Designing a minibinder against Gel scht

The target is Gel scht, from the Telluria group, possibly a single domain of it: MSALLVGGAALAAGPDDPSVQIKAPQASYKLHAQEFRDFAYVYVLANAQAIRFTQTGRRYWASLGSADKVELYPVAANVFVTQAGARVEFSDQGEQVAIDNFERLPSSAALGASKVRMVAAR

The starting minibinder is: GPKTVEEAVKLIKEKPDEAAEILLKIVEKNKDKFSEDEIEFLESRIEKLKKGKKLYEYTIEGAAKIIIRVLNQ

The predicted pose of the binder on its target:
Amino acid sequence: MSALLVGGAALAAGPDDPSVQIKAPQASYKLHAQEFRDFAYVYVLANAQAIRFTQTGRRYWASLGSADKVELYPVAANVFVTQAGARVEFSDQGEQVAIDNFERLPSSAALGASKVRMVAAR
Amino acid sequence: GPKTVEEAVKLIKEKPDEAAEILLKIVEKNKDKFSEDEIEFLESRIEKLKKGKKLYEYTIEGAAKIIIRVLNQ
């Protein structure tokens, strides 16, 4: 009796569809306590929005402008993802940051675009 | 002060000591028009300029854009 699940297939999502594949994101990498210090600053993005990165205990956060903060889940020492699928990658020991799927952050100014990439340095 | 992003970028690159003084005055005179994050970013980067340290190109562009946005309000 799975017809209702098939009826919900209007989602049309297969296992490889990024919009469906995201199980609850979890940290797949465990940072040492000092590793986030190089990233815990304000960066100004190419669109002039400010983004702040913070750490509380073993949880990591990003807030774009005055928007509510969104949790970052580490997947590598320098790479984090959000539940919505934004991907934050720091480089050059935190001197630079790139954000893929920027339009998926709360209060992004992406104007309905998709697969937006933002880069900043500090 | 600078009137365009390009003028602000040029000021920071070519006259960093003068830029630090001018930008700080703009921040102080217009503090209520900046967010707290923008103030933290700008003051931190202006302090780096006062110490004679170089900023990344993206950093200079970001600072210039925020400053000019506020000056045009």

The structures and binding effects that follow may be plausible, but all are computed rather than measured.

Is a mutant with valine in place of the binder's Phe41 and phenylalanine in place of its Tyr56 worth pursuing? No, it is predicted to bind far worse than the template, our best design so far, which for now is the starting one. Valine still touches the target's Val42 and Val44, but phenylalanine lacks the hydroxyl that hydrogen-bonded to target Asp92. That loss may matter, though neither swap is tested alone.

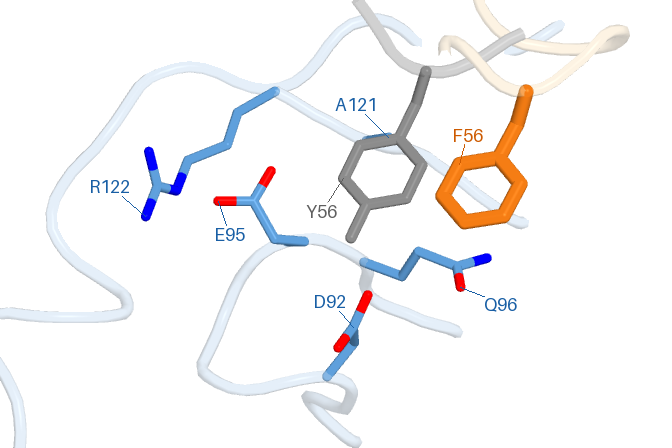
Phenylalanine (orange) replaces binder Tyr56 (gray), with target Asp92, Glu95, Gln96 and Ala121 in blue. Each close-up shows one of several predicted models, with close polar atoms joined by dashes; only those that persist from model to model count as bonds in the text.

Is affinity likely to rise or fall with asparagine in place of Tyr56 and tyrosine in place of Thr59? It is predicted to fall steeply. In the binder's loop, the short asparagine loses the bond to target Asp92 and only grazes the surface. In helix 4, the new tyrosine gives up threonine's hydrogen bonds to the target backbone at Ala121 and Arg122.

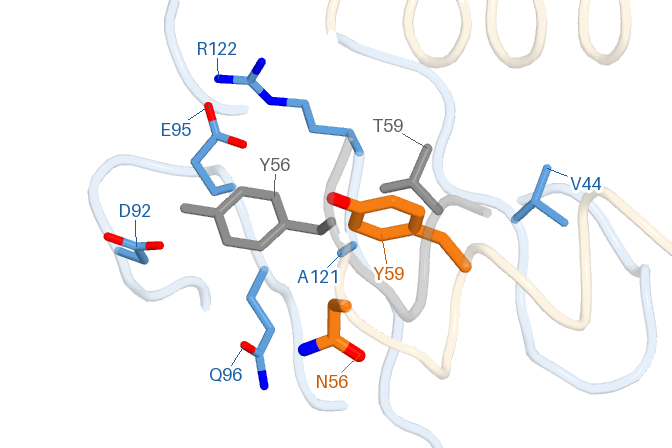
Asparagine replaces Tyr56 and tyrosine replaces Thr59, with target Asp92, Ala121 and Arg122.

Would you call lysine in place of Glu40 enhancing, neutral or detrimental? Strongly detrimental to predicted affinity. Glu40, in helix 3, forms a salt bridge with Arg52 on a target strand. Lysine puts a positive charge beside that arginine, probably turning attraction into repulsion.

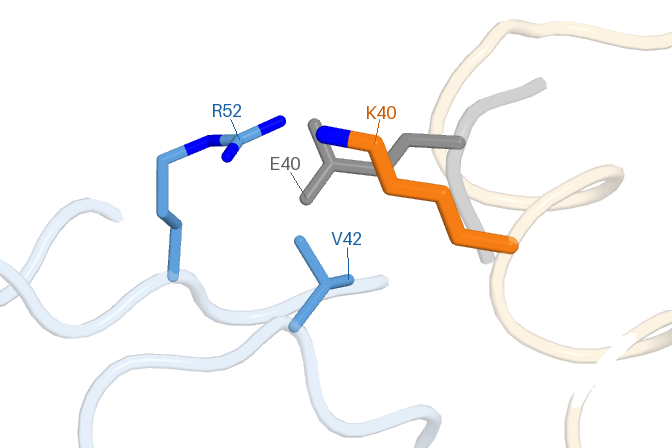
Lysine replaces Glu40, with target Val42 and Arg52.

Does a mutant with arginine in place of Ile22 and lysine in place of Gly52 outperform the template? No, its computed binding is far weaker. Neither binder position keeps a steady contact with the target, before or after, so direct contacts cannot explain this. Perhaps the swaps disturb the binder's own fold.

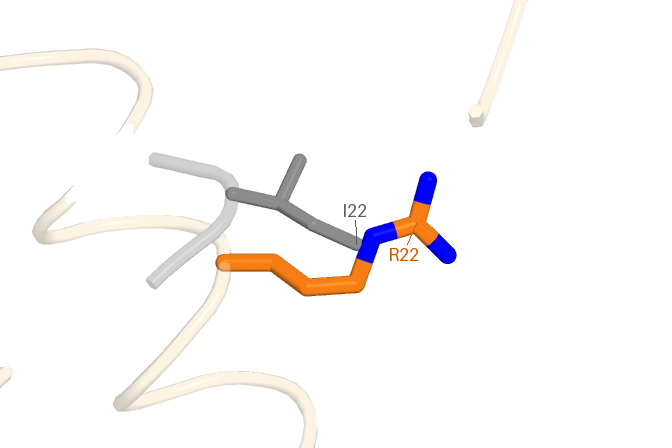
Arginine replaces Ile22, with no target residue near enough to draw.

Should we pursue glycine in place of Tyr58 together with phenylalanine in place of Gly62? No, predicted binding is far worse. In the template's helix 4, Tyr58 rests against target Val119 and Ala120, while Gly62 just brushes target Val44. The mutant cannot be placed reliably on the target, possibly because a ring does not fit where glycine sat.

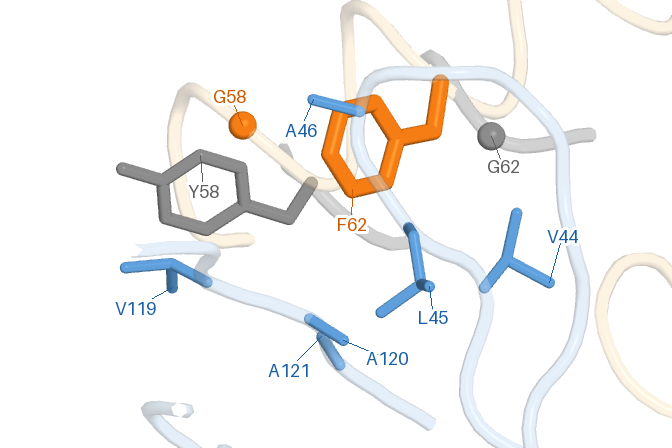
Phenylalanine replaces Gly62 and glycine replaces Tyr58, with target Val44, Val119 and Ala120.

Will tyrosine in place of Phe41 and valine in place of Tyr56 gain or lose affinity? A large loss is expected. No dependable bound arrangement emerges, so we can only reason from the old contacts. Tyrosine brings a polar hydroxyl toward the target's greasy Val42 and Val44, and valine cannot supply the hydrogen bond to its Asp92.

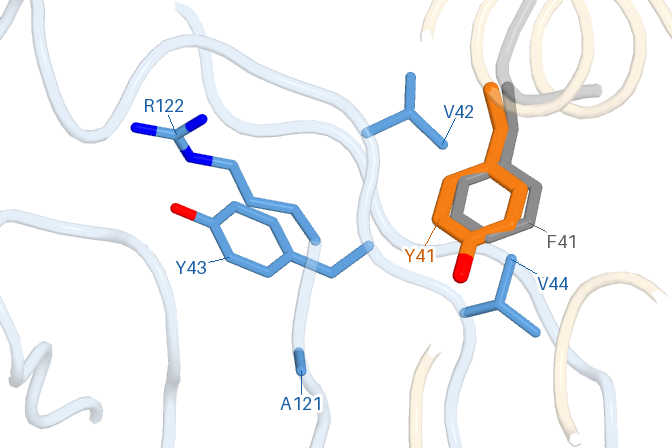
Tyrosine replaces Phe41, with target Val42, Tyr43 and Val44.

How would you classify lysine in place of both Asp32 and Arg45: enhancing, neutral or detrimental? Enhancing, by prediction, and this mutant becomes the template. Position 32, in helix 2, has no lasting target contact. Lys45, in helix 3, still leans on target Arg122 without the close approach of like charges that arginine made. That relief may help, but binder Lys48 now nears the same charge, so the explanation is incomplete.

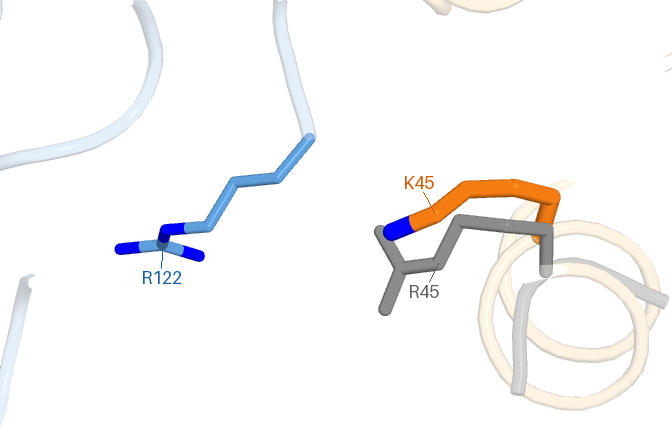
Lysine replaces Arg45, with target Arg122.

Can methionine in place of Phe41 and valine in place of Lys65 beat this new template? No, the mutant is predicted to fall far short, and its position on the target is uncertain. It removes both the ring lying against target Val42 and Val44 and the lysine that hydrogen-bonds to the backbone of target Ala46. Either could be responsible.

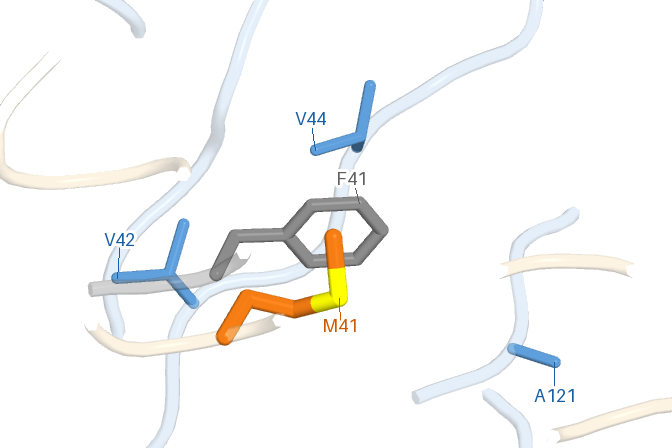
Methionine replaces Phe41, with target Val42, Val44 and Ala121.

Is lysine in place of Tyr58, with histidine in place of Lys65, worth taking further? Not for binding, which is predicted to stay about the same, so the template stands. Lys58 lies against target Ala120 and Ala121, where tyrosine met Val119 and Ala120. His65 keeps touching target Ala48 but loses the bond to Ala46. Neither original side chain appears indispensable.

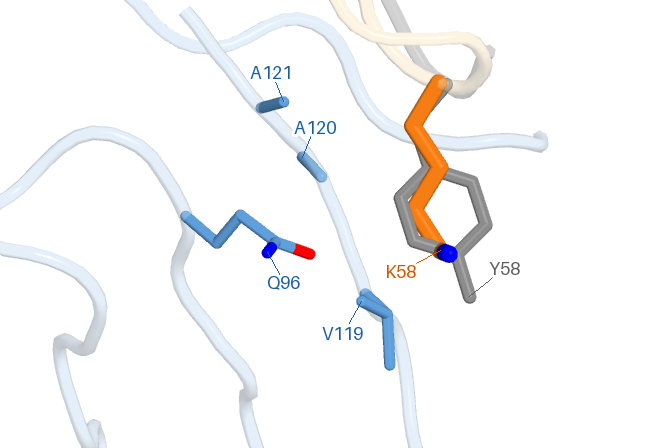
Lysine replaces Tyr58, with target Val119, Ala120 and Ala121.

Is tryptophan in place of Thr59 likely to raise or lower affinity? It lowers predicted affinity sharply. Threonine nestles against target Ala121 and Arg122 and hydrogen-bonds to the Ala121 backbone, whereas tryptophan keeps only the packing against Ala121. This single swap suggests that the site has little room for bulk.

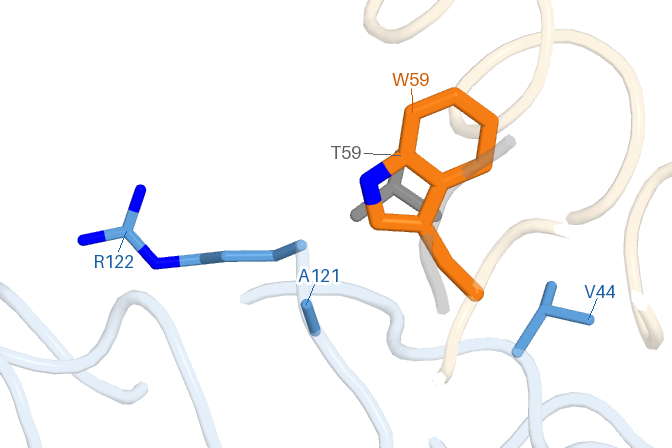
Tryptophan replaces Thr59, with target Val44, Ala121 and Arg122.

Are tyrosine in place of Glu40 and lysine in place of Tyr56 together enhancing, neutral or detrimental? Detrimental to modelled binding. Lys56 forms salt bridges with target Asp92 and Glu95, but Tyr40 trades the bridge to target Arg52 for contact with Val42. The new charge pairs apparently do not make up for what is lost.

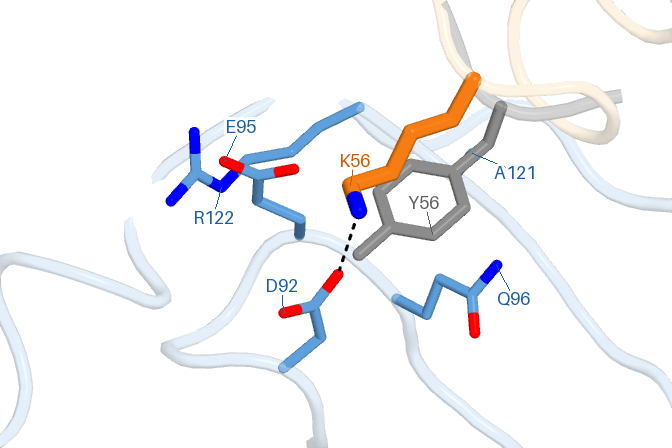
Lysine replaces Tyr56, with target Asp92 and Glu95.

Does leucine in place of Asp37 outperform the template? No, it is predicted to underperform by a wide margin. From helix 3, leucine touches the target's Val42 and Arg52 as aspartate did, and reaches its Ala50 and Gly65 too. But the salt bridge to Arg52 is gone, suggesting that charge counts for more here than added packing.

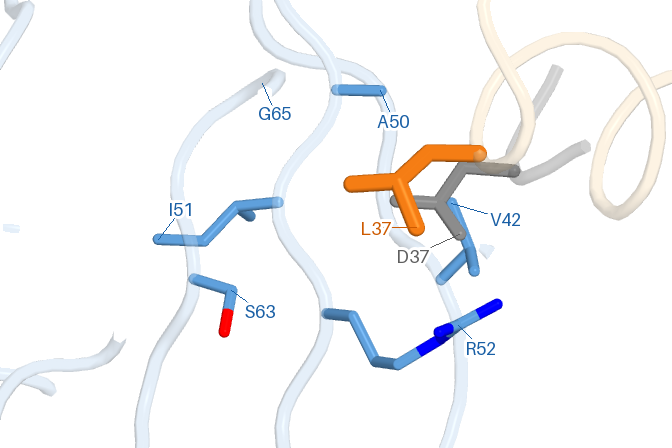
Leucine replaces Asp37, with target Val42, Ala50, Arg52 and Gly65.

Would you pursue isoleucine in place of Thr59 with glutamine in place of Lys65? No, binding is expected to be far worse. Isoleucine is larger than threonine and lacks the hydroxyl that bonded to target Ala121, while glutamine removes the charge near target Ala46. With no trustworthy model of the complex, the cause stays open.

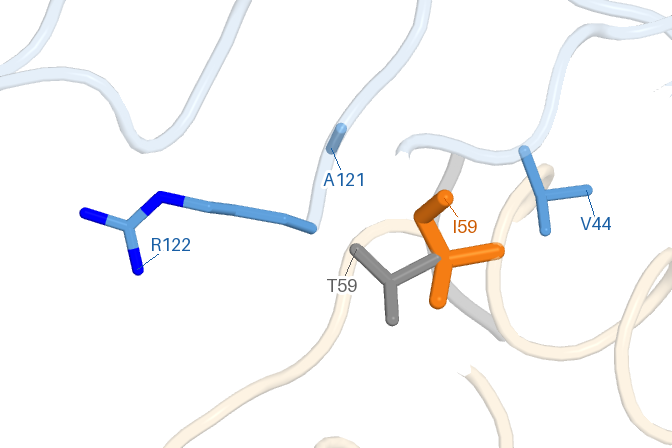
Isoleucine replaces Thr59, with target Val44, Ala121 and Arg122.

Do threonine in place of Asp37 and tryptophan in place of Ile66 gain or lose affinity? They are predicted to lose a great deal. Thr37 offers target Arg52 a hydrogen bond instead of a salt bridge. Trp66, in helix 4, keeps contact with target Val44 and adds Ala50 and a bond to the Ala48 backbone. Yet binder Thr59 and Lys65 lose their bonds to the target backbone, perhaps because the big ring shifts the helix.

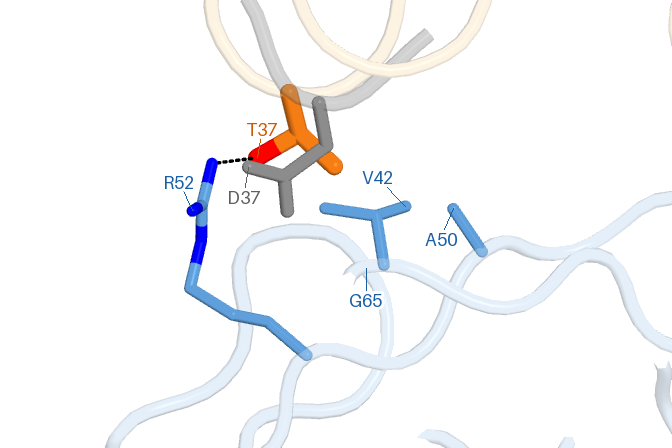
Threonine replaces Asp37, with target Val42 and Arg52.

Is glutamine in place of Lys45 enhancing, neutral or detrimental? Enhancing for predicted affinity, and the swap joins the template. Where lysine merely lay against target Arg122, neutral glutamine hydrogen-bonds to its backbone. Binder Lys48 also exchanges its like-charge encounter for a bond to that backbone. Less positive charge beside the arginine is a plausible reason for the gain.

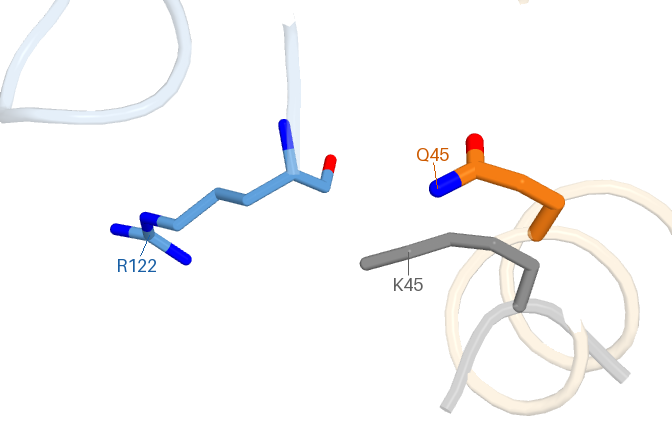
Glutamine replaces Lys45, with target Arg122.

Does a mutant with threonine in place of Ile26 and proline in place of Tyr58 outdo the template? No, its computed binding is weaker. Tyr58 by now spreads across the target's Ala46, Gln96 and Val119 through Ala121, hydrogen-bonding to Gln96 and the Ala120 backbone. Proline touches only Ala120. Position 26 makes no steady target contact, though a polar residue there might unsettle helix 2.

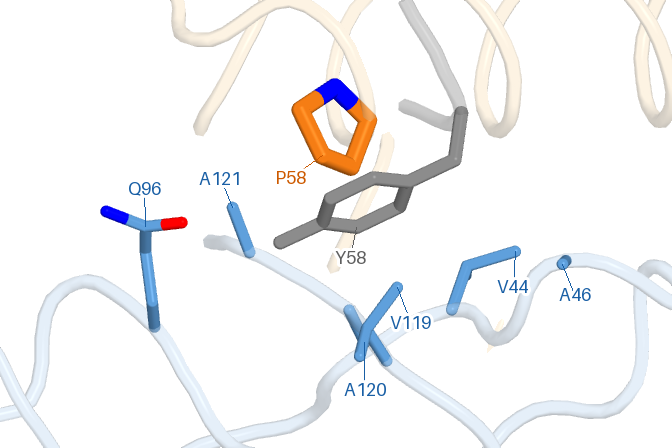
Proline replaces Tyr58, with target Ala46, Gln96, Val119 and Ala120.

Is proline in place of Tyr58 worth pursuing alongside alanine in place of Thr59? Yes, this mutant is predicted to bind better and becomes the template. Proline lacks tyrosine's hydrogen bonds but sits against target Ala46, Val119 and Ala120. Alanine only skims target Ala121, where threonine packed, and binder Glu61 now reaches target Ala46. The smaller neighbor may let proline settle, but the previous mutant also altered Ile26, so neither swap can take sole credit.

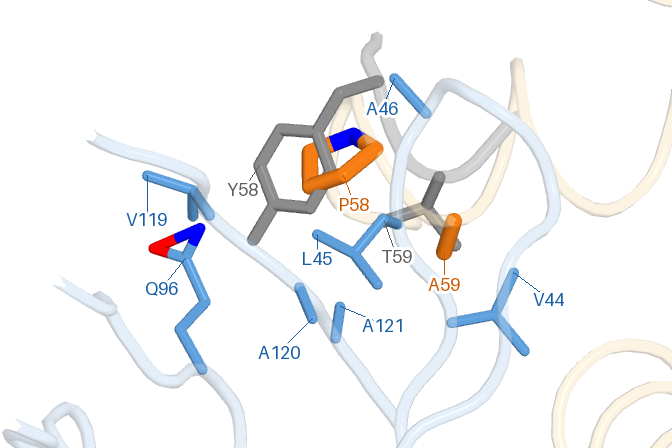
Proline replaces Tyr58 and alanine replaces Thr59, with target Ala46, Val119, Ala120 and Ala121.

The best design overall carries Lys32, Gln45, Pro58 and Ala59. Its interface is modelled with confidence, and it is predicted to bind far better than the start.

Its sequence is: GPKTVEEAVKLIKEKPDEAAEILLKIVEKNKKKFSEDEIEFLESQIEKLKKGKKLYEPAIEGAAKIIIRVLNQ

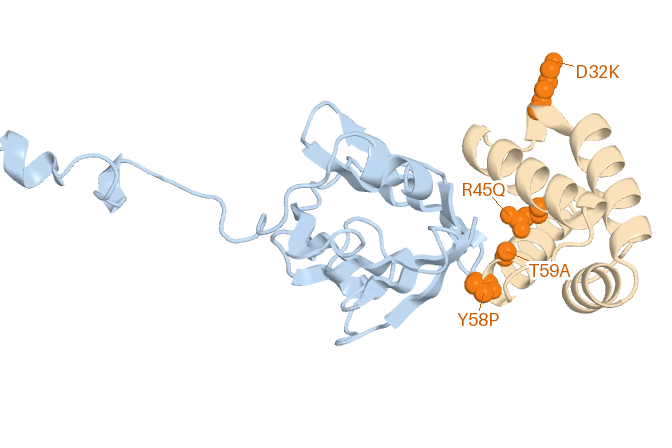
The final complex shows the target in pale blue, the binder in pale orange and the side chains changed from the start as orange spheres.

So what does this target want from a binder? The predictions favor acidic side chains at binder positions 37 and 40, paired with target Arg52, and neutral glutamine at 45, beside target Arg122. They favor keeping hydrophobic Phe41 and Ile66 against target Val44, and Tyr56 bonded to target Asp92, although these were only changed in paired swaps. Binder Lys48 adds a salt bridge to target Glu95, and Lys65 a seemingly dispensable bond to the backbone of target Ala46. Facing the target's Val119 through Ala121, position 58 tolerates some variety, and compact proline with alanine at 59 fares best. The predictions argue against giving up either acid, adding bulk at 59, or assuming that more contact means tighter binding.